The target is a polysaccharide biosynthesis protein from Bacteroidota, and the sequence used here may be a single domain of it.

Target sequence: MKIGIVFSGGGHYLEAMNACRTLVGQGQHSFFYVTYRQKHPPGGGARVHYVAHPKHGWAARRLWLLLINFVQSLAVYAKEKPDLIISTGADVTLSIMLITKLFGKKVVFIESGANVTQPSLTGRLIYRFADLFIIQWQELKTHYPRAIYGGPLL

The starting design, a 70-residue minibinder: SGLELPEDIRALLPDDPRAAEIIEIYAVIFYDYVRRDRARGGDPDDEEGAADVLAQIRGFVEQQVAAYRQ

Computed backbone of the complex, before any changes:
């Protein structure tokens, strides 16, 4: 299958690599990455697609960056045609996940380890649509009763 | 790198090859998590712990197969 591994920077990247280590290591699937441009890009020879980071500015600018991210994510989806997306968050990954569900494909979402007791905004939005929703802390079960506890990635 | 599901768990997968492959991907992700969590919290040589990990994965696969058939 073709699988997209999608993540934000810093800890989200490390979590994605740890979560997918065995799956990538099996060599049975094709992979690509989606993230935003960073000072230290993802290593290795894997295909990387860059999308707008909706982190900055006023609410109107953030909404505009989310729109740009959505269009770019749609272009990535059209090019790669993934069967499944695996995301460790955050907002940079929301559009590619929603587009993947819109085309009837599968979404795995892993709430970041930084979210010990409080849901992320991205997690709350994708919870109803994700085919597999994994939490790193048991305390999140009160917010995500159908989530699967997987334990810490870091 | 060869994490393989036990044969008795693979036998639970649906006949549809695409659905079987998707559920297997979910199970590989989940197994790596459960195994990692066990290594942190206990004796890694605990035979009871290894059997518990396999029981959790079996229950997970059964749940995913049931959800697929709905």
């Amino acid at each position: 299958m073709k699988i997209g591994i999608v993540f934000s920077g810093g800890g989200h990247y490390l979590e994605a690599m740890n979560a997918c280590r065995t799956l990538v290591g099996q060599g049975q699937h094709s992979f690509f990455y989606v993230t935003y441009r960073q000072k230290h890009p993802p290593g290795g020879g894997a295909r990387v697609h860059y999308v707008a980071h909706p982190k900055h500015g006023w609410a109107a600018r953030r909404l505009w960056l989310l729109l740009i991210n959505f269009v770019q994510s749609l272009a990535v989806y059209a090019k790669e045609k993934p069967d499944l997306i695996i995301s460790t968050g955050a907002d940079v990954t929301l559009s590619i996940m929603l587009i993947t569900k819109l085309f009837g494909k599968k979404v795995v979402f892993i709430e970041s380890g930084a979210n010990v007791t409080q849901p992320s905004l991205t997690g709350r939005l994708i919870y109803r649509f994700a085919d597999l929703f994994i939490i790193q802390w048991q305390e999140l079960k009160t917010h995500y009763p159908r989530a699967i506890y997987g334990g810490p990635l870091l | 790198s060869g994490l393989e599901l036990p044969e008795d768990i693979r036998a639970l997968l649906p006949d549809d090859p695409r659905a079987a492959e998707i559920i297997e991907i979910y199970a590989v992700i989940f197994y790596d998590y459960v195994r990692r969590d066990r290594a942190r919290g206990g004796d890694p040589d605990d035979e009871e712990g290894a059997a518990d990990v396999l029981a959790q994965i079996r229950g997970f696969v059964e749940q995913q197969v049931a959800a697929y058939r709905q």

The target's site includes hydrophobic strand residues (Ile3, Leu84, Ile86, Val108, Ile110, Leu132 and Ile134) and a helical stretch carrying Asn18, Arg21, Thr22, Leu23 and Gln26. Loops supply Met1, His29 and the run from Ile148 to Leu154. The binder meets this surface mainly through its second helix.

All structures and binding effects described here are computed predictions, and none has been measured. Each mutant carries changes to the binder and is compared with the reference, the best design up to that point.

## Mutant 1: Gly41 to Arg

The binder's Gly41, in helix 2, makes no lasting contact with the target. Does changing Gly41 to Arg improve binding?

Prediction: Yes. Arg41 has no lasting contact either, so the interface does not explain the gain. Arginine generally suits a helix better than glycine does, and it may steady the binder. This mutant becomes the reference.

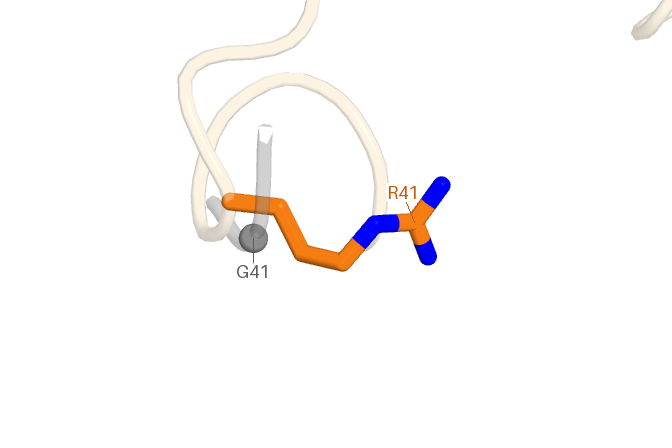
Gly41 to Arg, with the old side chain gray and the new one orange; target residues, blue in other close-ups, are too distant to be drawn. Here and below, any dashes link polar atoms that lie close in one sampled model; some don't hold up in repeat predictions, and the text doesn't count them.

## Mutant 2: Ile25 to His

Ile25, in helix 2, rests against the target's Ile3, Leu23, His29 and Leu84. Does binding rise after changing Ile25 to His?

Prediction: No, it falls sharply. The binder can no longer be placed reliably on the target. A flat, polar ring is probably a poor match for this largely aliphatic patch, and Ile25 stays.

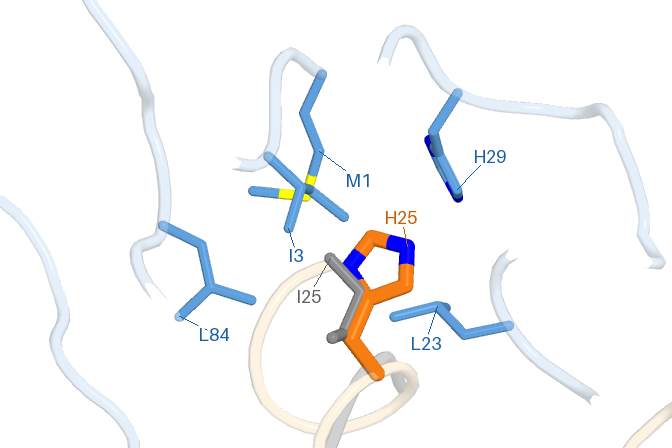
Ile25 to His, with the target's Met1, Ile3, Leu23, His29 and Leu84.

## Mutant 3: Ile22 to Trp

A helical turn away, the binder's Ile22 lies against the target's Met1 and Lys106. Will the target be bound less tightly after changing Ile22 to Trp?

Prediction: Yes, much less tightly. Trp22 touches the same partners, but the binder's Ile25 loses contact with the target's Ile3. The bulky ring may keep the helix from seating properly. The reference stands.

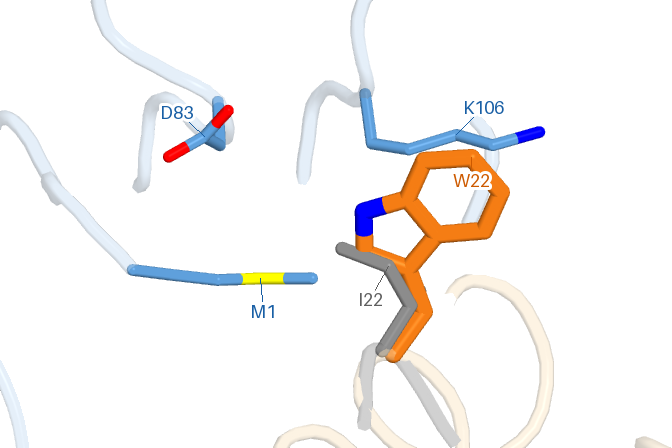
Ile22 to Trp, beside the target's Met1, Asp83 and Lys106.

## Mutant 4: Phe60 to Val

Phe60 reaches from helix 3 to the target's Leu132 and Ile148. What is the binding consequence of Phe60 to Val?

Prediction: Negligible. Val60 loses those contacts, and Ile25 parts from the target's Ile3. However, the binder's Phe30 picks up the target's Leu132 and Ile134, while its Gln63 meets Ile148. These neighbours may compensate for the missing ring. Without a gain, the change is not kept.

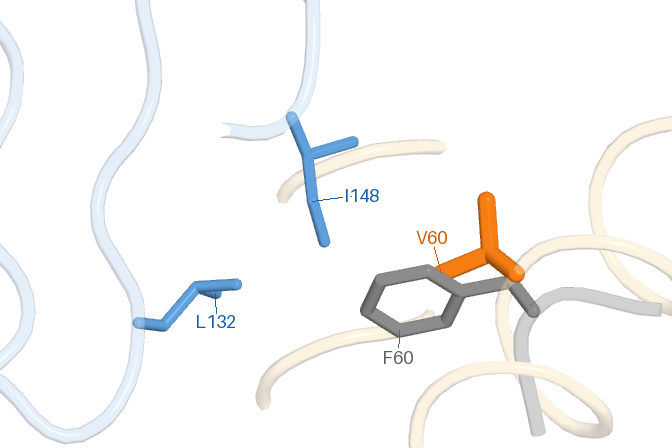
Phe60 to Val, with the target's Leu132 and Ile148.

## Mutant 5: Ile22 to Gln

Return to Ile22 and its target partners, Met1 and Lys106. Does changing Ile22 to Gln improve binding?

Prediction: No, it makes binding worse. Gln22 reaches both partners, so the likely difference is chemistry: a polar amide is less suited to methionine and the hydrocarbon stem of lysine. Ile22 stays.

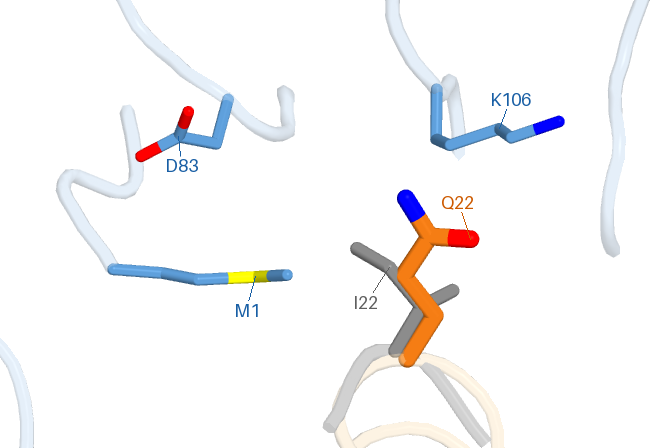
Ile22 to Gln, near the target's Met1, Asp83 and Lys106.

## Mutant 6: Positions 3, 21 and 35

The binder's Leu3, in a loop, forms a backbone hydrogen bond with the target's Gln26. In helix 2, Glu21 contacts the target's Met1 and His29, and Arg35 grazes Thr22. Does binding rise after Leu3 to Met, Glu21 to Lys and Arg35 to Glu together?

Prediction: No, it falls. Met3 keeps the hydrogen bond, Lys21 holds Met1 but loses His29, and Glu35 has no regular partner. Either charge reversal could matter, but the three effects cannot be separated. None of the changes is kept.

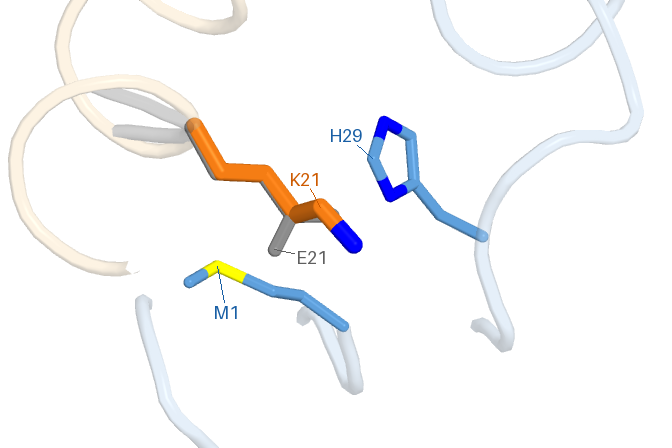
Glu21 to Lys, with the target's Met1 and His29.

## Mutant 7: Gln64 to Ser

Gln64, in helix 3, only brushes the target's Leu132. Will the target be bound less tightly after changing Gln64 to Ser?

Prediction: Yes, far less tightly. Ser64 has no persistent contact, but losing so faint a touch hardly explains the drop. Serine's weaker preference for helices might contribute. The reference keeps Gln64.

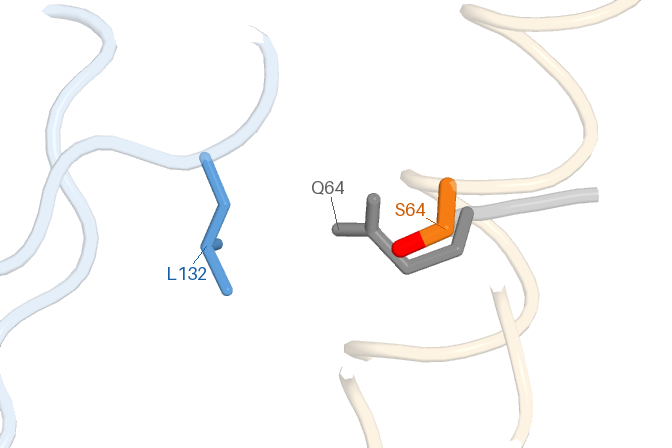
Gln64 to Ser, beside the target's Leu132.

## Mutant 8: Ile22 to Met

The reference still sets Ile22 against the target's Met1 and Lys106. What verdict describes the effect of Ile22 to Met on binding?

Prediction: Neutral. Met22 keeps both partners and adds the target's Asp83 and Leu84, while the binder's Ile25 loses Leu84 and its Ile29 loses Ile86. Gains and losses may cancel. Taken with tryptophan and glutamine, this suggests a preference for a medium-sized hydrophobic side chain. Ile22 remains.

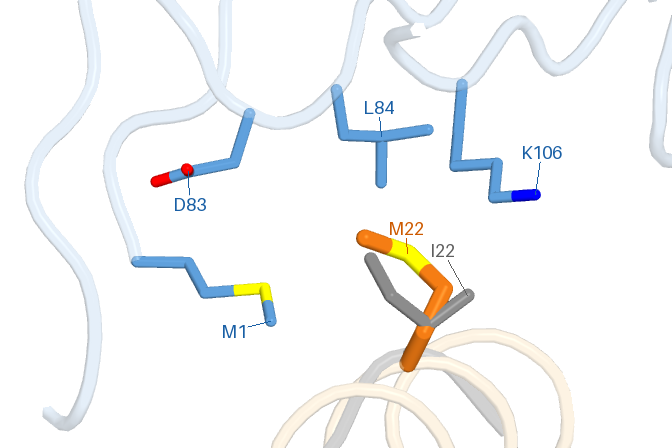
Ile22 to Met, with the target's Met1, Asp83, Leu84 and Lys106.

## Mutant 9: Positions 22, 25 and 29

Along helix 2, Ile22 meets the target's Met1 and Lys106; Ile25 meets Ile3, Leu23, His29 and Leu84; and Ile29 meets Leu23, Ile86 and Val108. Does combining Ile22 to Leu, Ile25 to His and Ile29 to Met improve binding?

Prediction: No, it makes binding far worse. No dependable bound arrangement emerges. His25 alone has that effect in mutant 2, so it may be sufficient here, and we learn little about Leu22 or Met29. All three isoleucines stay.

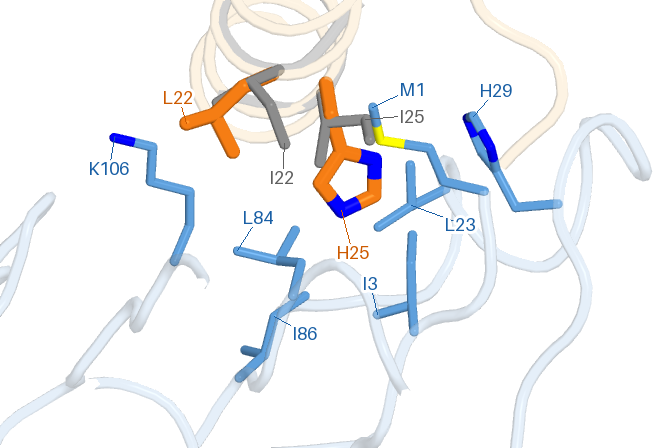
Ile22 to Leu and Ile25 to His, laid onto the reference's pose, with target residues including Met1, Leu23, Leu84 and Lys106.

## Mutant 10: Positions 26, 32 and 60

In helix 2, Tyr26 covers the target's Val108 and Leu132, and Asp32 hydrogen-bonds to the side chain and backbone of the target's Thr22. The binder's Phe60 contacts Leu132 and Ile148. Does binding rise after Tyr26 to His, Asp32 to His and Phe60 to Pro?

Prediction: No, it falls steeply. The binder's position becomes too uncertain to assign contacts. Proline could disrupt helix 3, and the histidines could spoil packing or hydrogen bonding, but no single change can be blamed. The reference is unchanged.

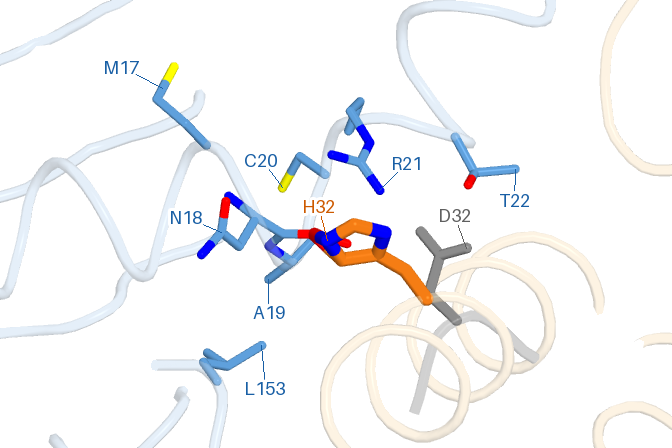
Asp32 to His, with target residues including Asn18, Arg21, Thr22 and Leu153.

## Mutant 11: Positions 4, 25 and 60

The binder's Glu4 lies in a loop with no regular target partner. Ile25 sits among the target's Ile3, Leu23, His29 and Leu84, and Phe60 against Leu132 and Ile148. Will the target be bound less tightly after Glu4 to Met, Ile25 to Met and Phe60 to Ser?

Prediction: Yes, much less tightly. The modelled complex is again unreliable. Disturbing two hydrophobic patches at once is a plausible cause, though each change's share is unknown. The set is dropped.

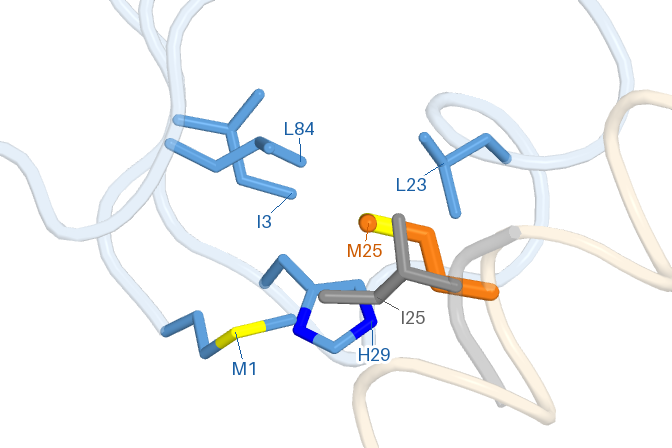
Ile25 to Met, among the target's Met1, Ile3, Leu23, His29 and Leu84.

## Mutant 12: Tyr33 to Met

Tyr33, in helix 2, lies against the target's Ile134, Gly150, Gly151 and Leu153. What does Tyr33 to Met mean for binding?

Prediction: Improvement. Met33 gives up Gly151, keeps the other partners and reaches the target's Ile110. Elsewhere, the binder's Arg18, Tyr26 and Asp37 gain contacts with the target's Met1, Leu84 and Gly151, respectively. A flexible, nonpolar chain may fit this spot better than a rigid ring, letting the whole helix settle. Met33 joins Arg41 in the reference.

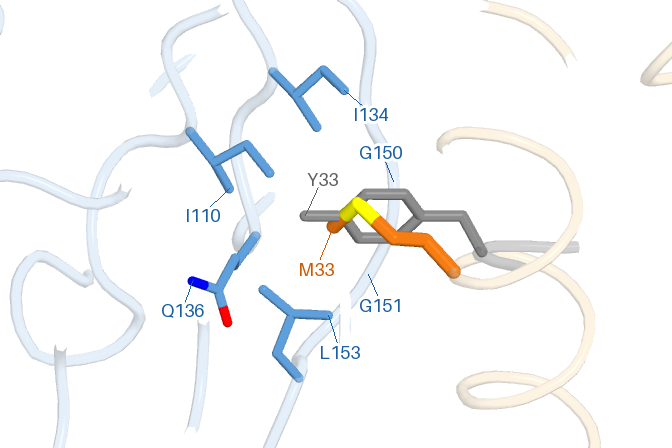
Tyr33 to Met, with the target's Ile110, Ile134, Gln136, Gly150, Gly151 and Leu153.

## Mutant 13: Ile25 to Thr

In this reference, Ile25 still touches the target's Ile3, Leu23, His29 and Leu84. Does changing Ile25 to Thr improve binding?

Prediction: No, it is roughly neutral. Thr25 keeps Leu23 and Leu84 and trades Ile3 and His29 for Met1, while the binder's Tyr26 loses Leu84. Threonine branches close to the backbone as isoleucine does, so its shape may be why it is tolerated where histidine is not. Ile25 stays.

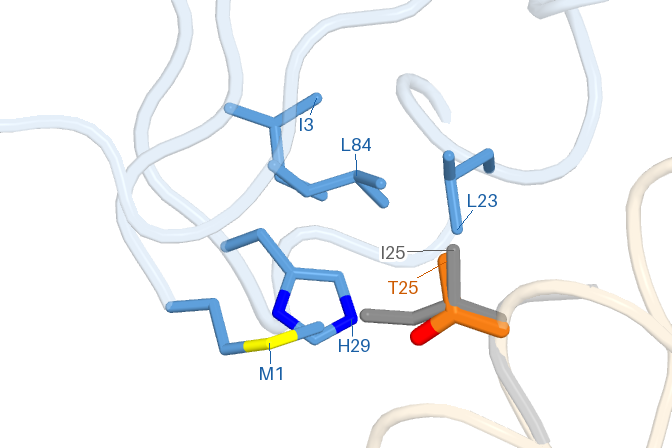
Ile25 to Thr, with the target's Met1, Ile3, Leu23, His29 and Leu84.

## Mutant 14: Tyr26 to Val

The binder's Tyr26 now spans the target's Leu84, Val108 and Leu132. Does binding rise after changing Tyr26 to Val?

Prediction: No, it falls a long way. Val26 retains only Leu132, although the binder's Ile25 gains the target's Met1. Valine is hydrophobic but probably too short to cover these strand residues. The reference keeps Tyr26.

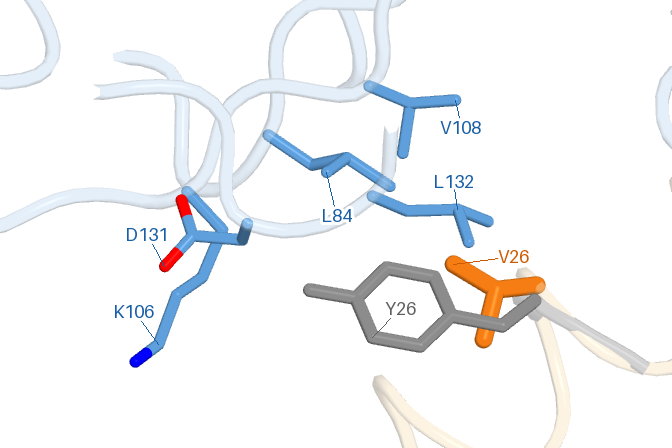
Tyr26 to Val, with the target's Leu84, Lys106, Val108, Asp131 and Leu132.

## Mutant 15: Positions 21, 30 and 35

In helix 2, Glu21 touches the target's Met1 and His29, Phe30 touches the target's Ile148, and Arg35 has no lasting partner. Will the target be bound less tightly after Glu21 to Lys, Phe30 to Asn and Arg35 to Ile?

Prediction: Yes, less tightly. Lys21 loses His29, Asn30 only skims Ile148, and Ile35 finds no partner. Mutant 6 also carries Lys21 and lacks Arg35, which casts suspicion on both positions, but neither is tested alone and losing the Phe30 ring could also contribute. The reference stands.

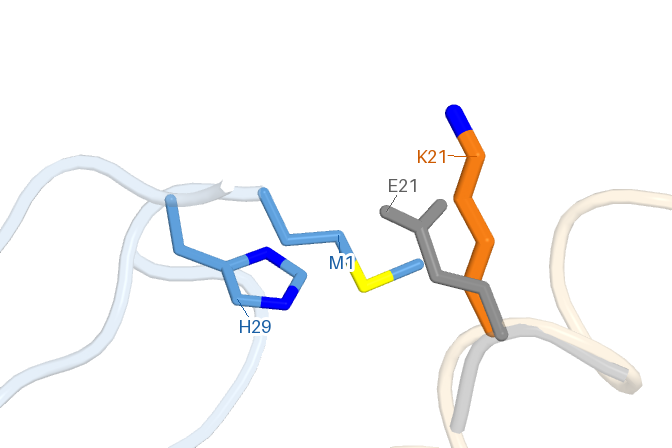
Glu21 to Lys, beside the target's Met1 and His29.

## Mutant 16: Leu3 to Asp

The binder's Leu3 leans on the target's Thr22 and makes its backbone hydrogen bond with Gln26. Which verdict describes the binding effect of Leu3 to Asp?

Prediction: Negligible. Asp3 makes only glancing contact with either residue, which suggests that this loop position contributes little. The change is not carried forward.

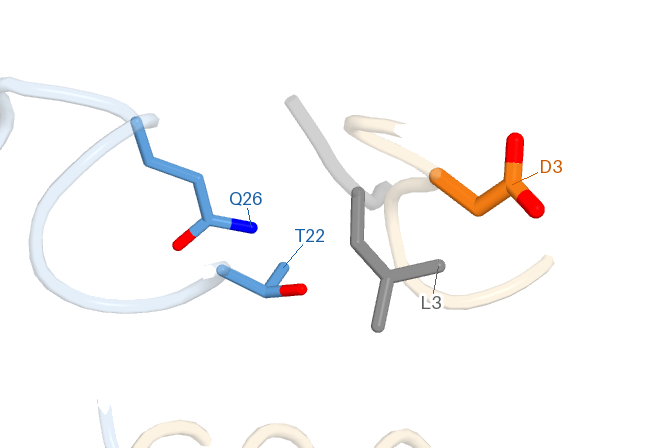
Leu3 to Asp, with the target's Thr22 and Gln26.

## Mutant 17: Ile25 to Val

Consider Ile25 again, against the target's Ile3, Leu23, His29 and Leu84. Does shortening Ile25 to Val improve binding?

Prediction: No, it stays about the same. Val25 keeps all those partners and adds the target's Met1, whose backbone also gains a hydrogen bond with the binder's Glu21. As with threonine, a compact, branched side chain appears sufficient. Ile25 remains in the reference.

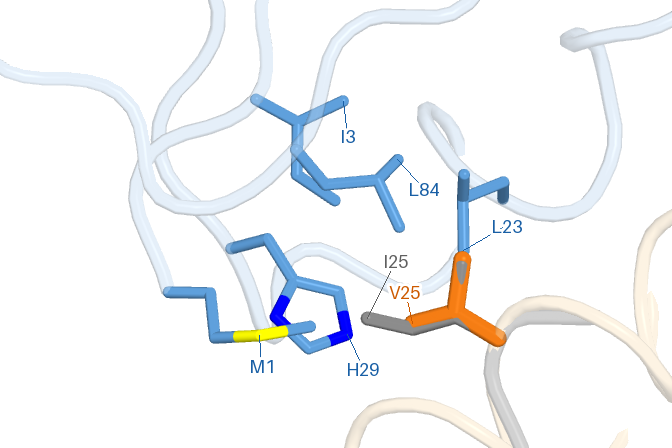
Ile25 to Val, among the target's Met1, Ile3, Leu23, His29 and Leu84.

## Mutant 18: Positions 3, 36 and 40

Leu3 contacts the target's Thr22 and Gln26. In helix 2, Arg36 touches the target's Asn18 and Leu153 and lies near its positively charged Arg21, while Arg40 rests on the target's Pro152. Does binding rise after Leu3 to Phe, Arg36 to Leu and Arg40 to Tyr?

Prediction: Yes, it rises. Phe3 retains only the backbone hydrogen bond with Gln26, Leu36 retains only Asn18, and Tyr40 lies on Pro152. The binder's Asp32 gains a hydrogen bond to the backbone of Arg21. Removing Arg36 probably relieves charge repulsion, and aromatic rings often stack well on proline, but the credit belongs to the combination. All three changes are kept.

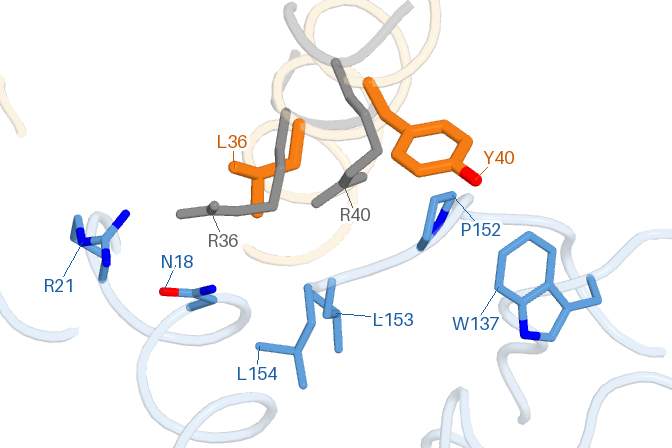
Arg36 to Leu and Arg40 to Tyr, with the target's Asn18, Arg21, Trp137, Pro152, Leu153 and Leu154.

## What this target wants

Mutant 18 is the best design overall and is predicted to bind far better than the start. It carries Leu3 to Phe, Tyr33 to Met, Arg36 to Leu, Arg40 to Tyr and Gly41 to Arg.

Final sequence: SGFELPEDIRALLPDDPRAAEIIEIYAVIFYDMVRLDRAYRGDPDDEEGAADVLAQIRGFVEQQVAAYRQ

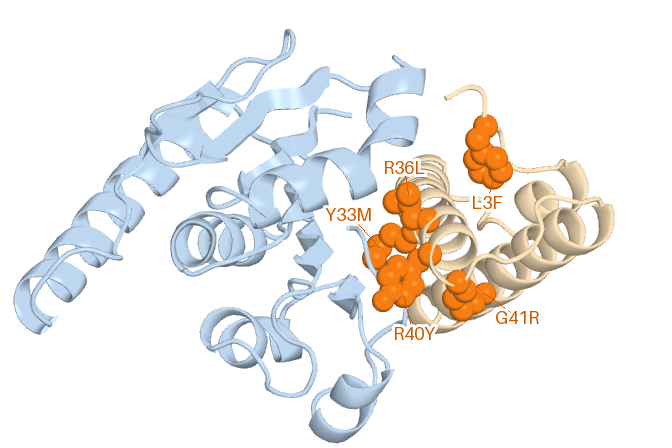
The final complex, with the target pale blue, the binder pale orange and side chains that differ from the start as orange spheres.

The predictions favor a hydrophobic face on the binder's helix 2, with each side chain sized to its spot. That means isoleucine or methionine at 22, a compact branched residue at 25, the long reach of tyrosine at 26, and methionine over tyrosine at 33. Val28, Ile29 and Phe30 extend this face, and Asp32 and Asp37 add hydrogen bonds, the latter to the target's Tyr149, though none of these is tested alone.

Farther along the helix, the predictions favor arginine over glycine at 41. They also favor uncharged Leu36 near the target's Arg21 and aromatic Tyr40 on its Pro152, as a set with Phe3. There is some latitude at binder positions 3 and 60, where aspartate and valine, respectively, are tolerated.

The changes to avoid, by these predictions, are tryptophan or glutamine at 22, histidine at 25, valine at 26 and serine at 64, with weaker evidence against lysine at 21.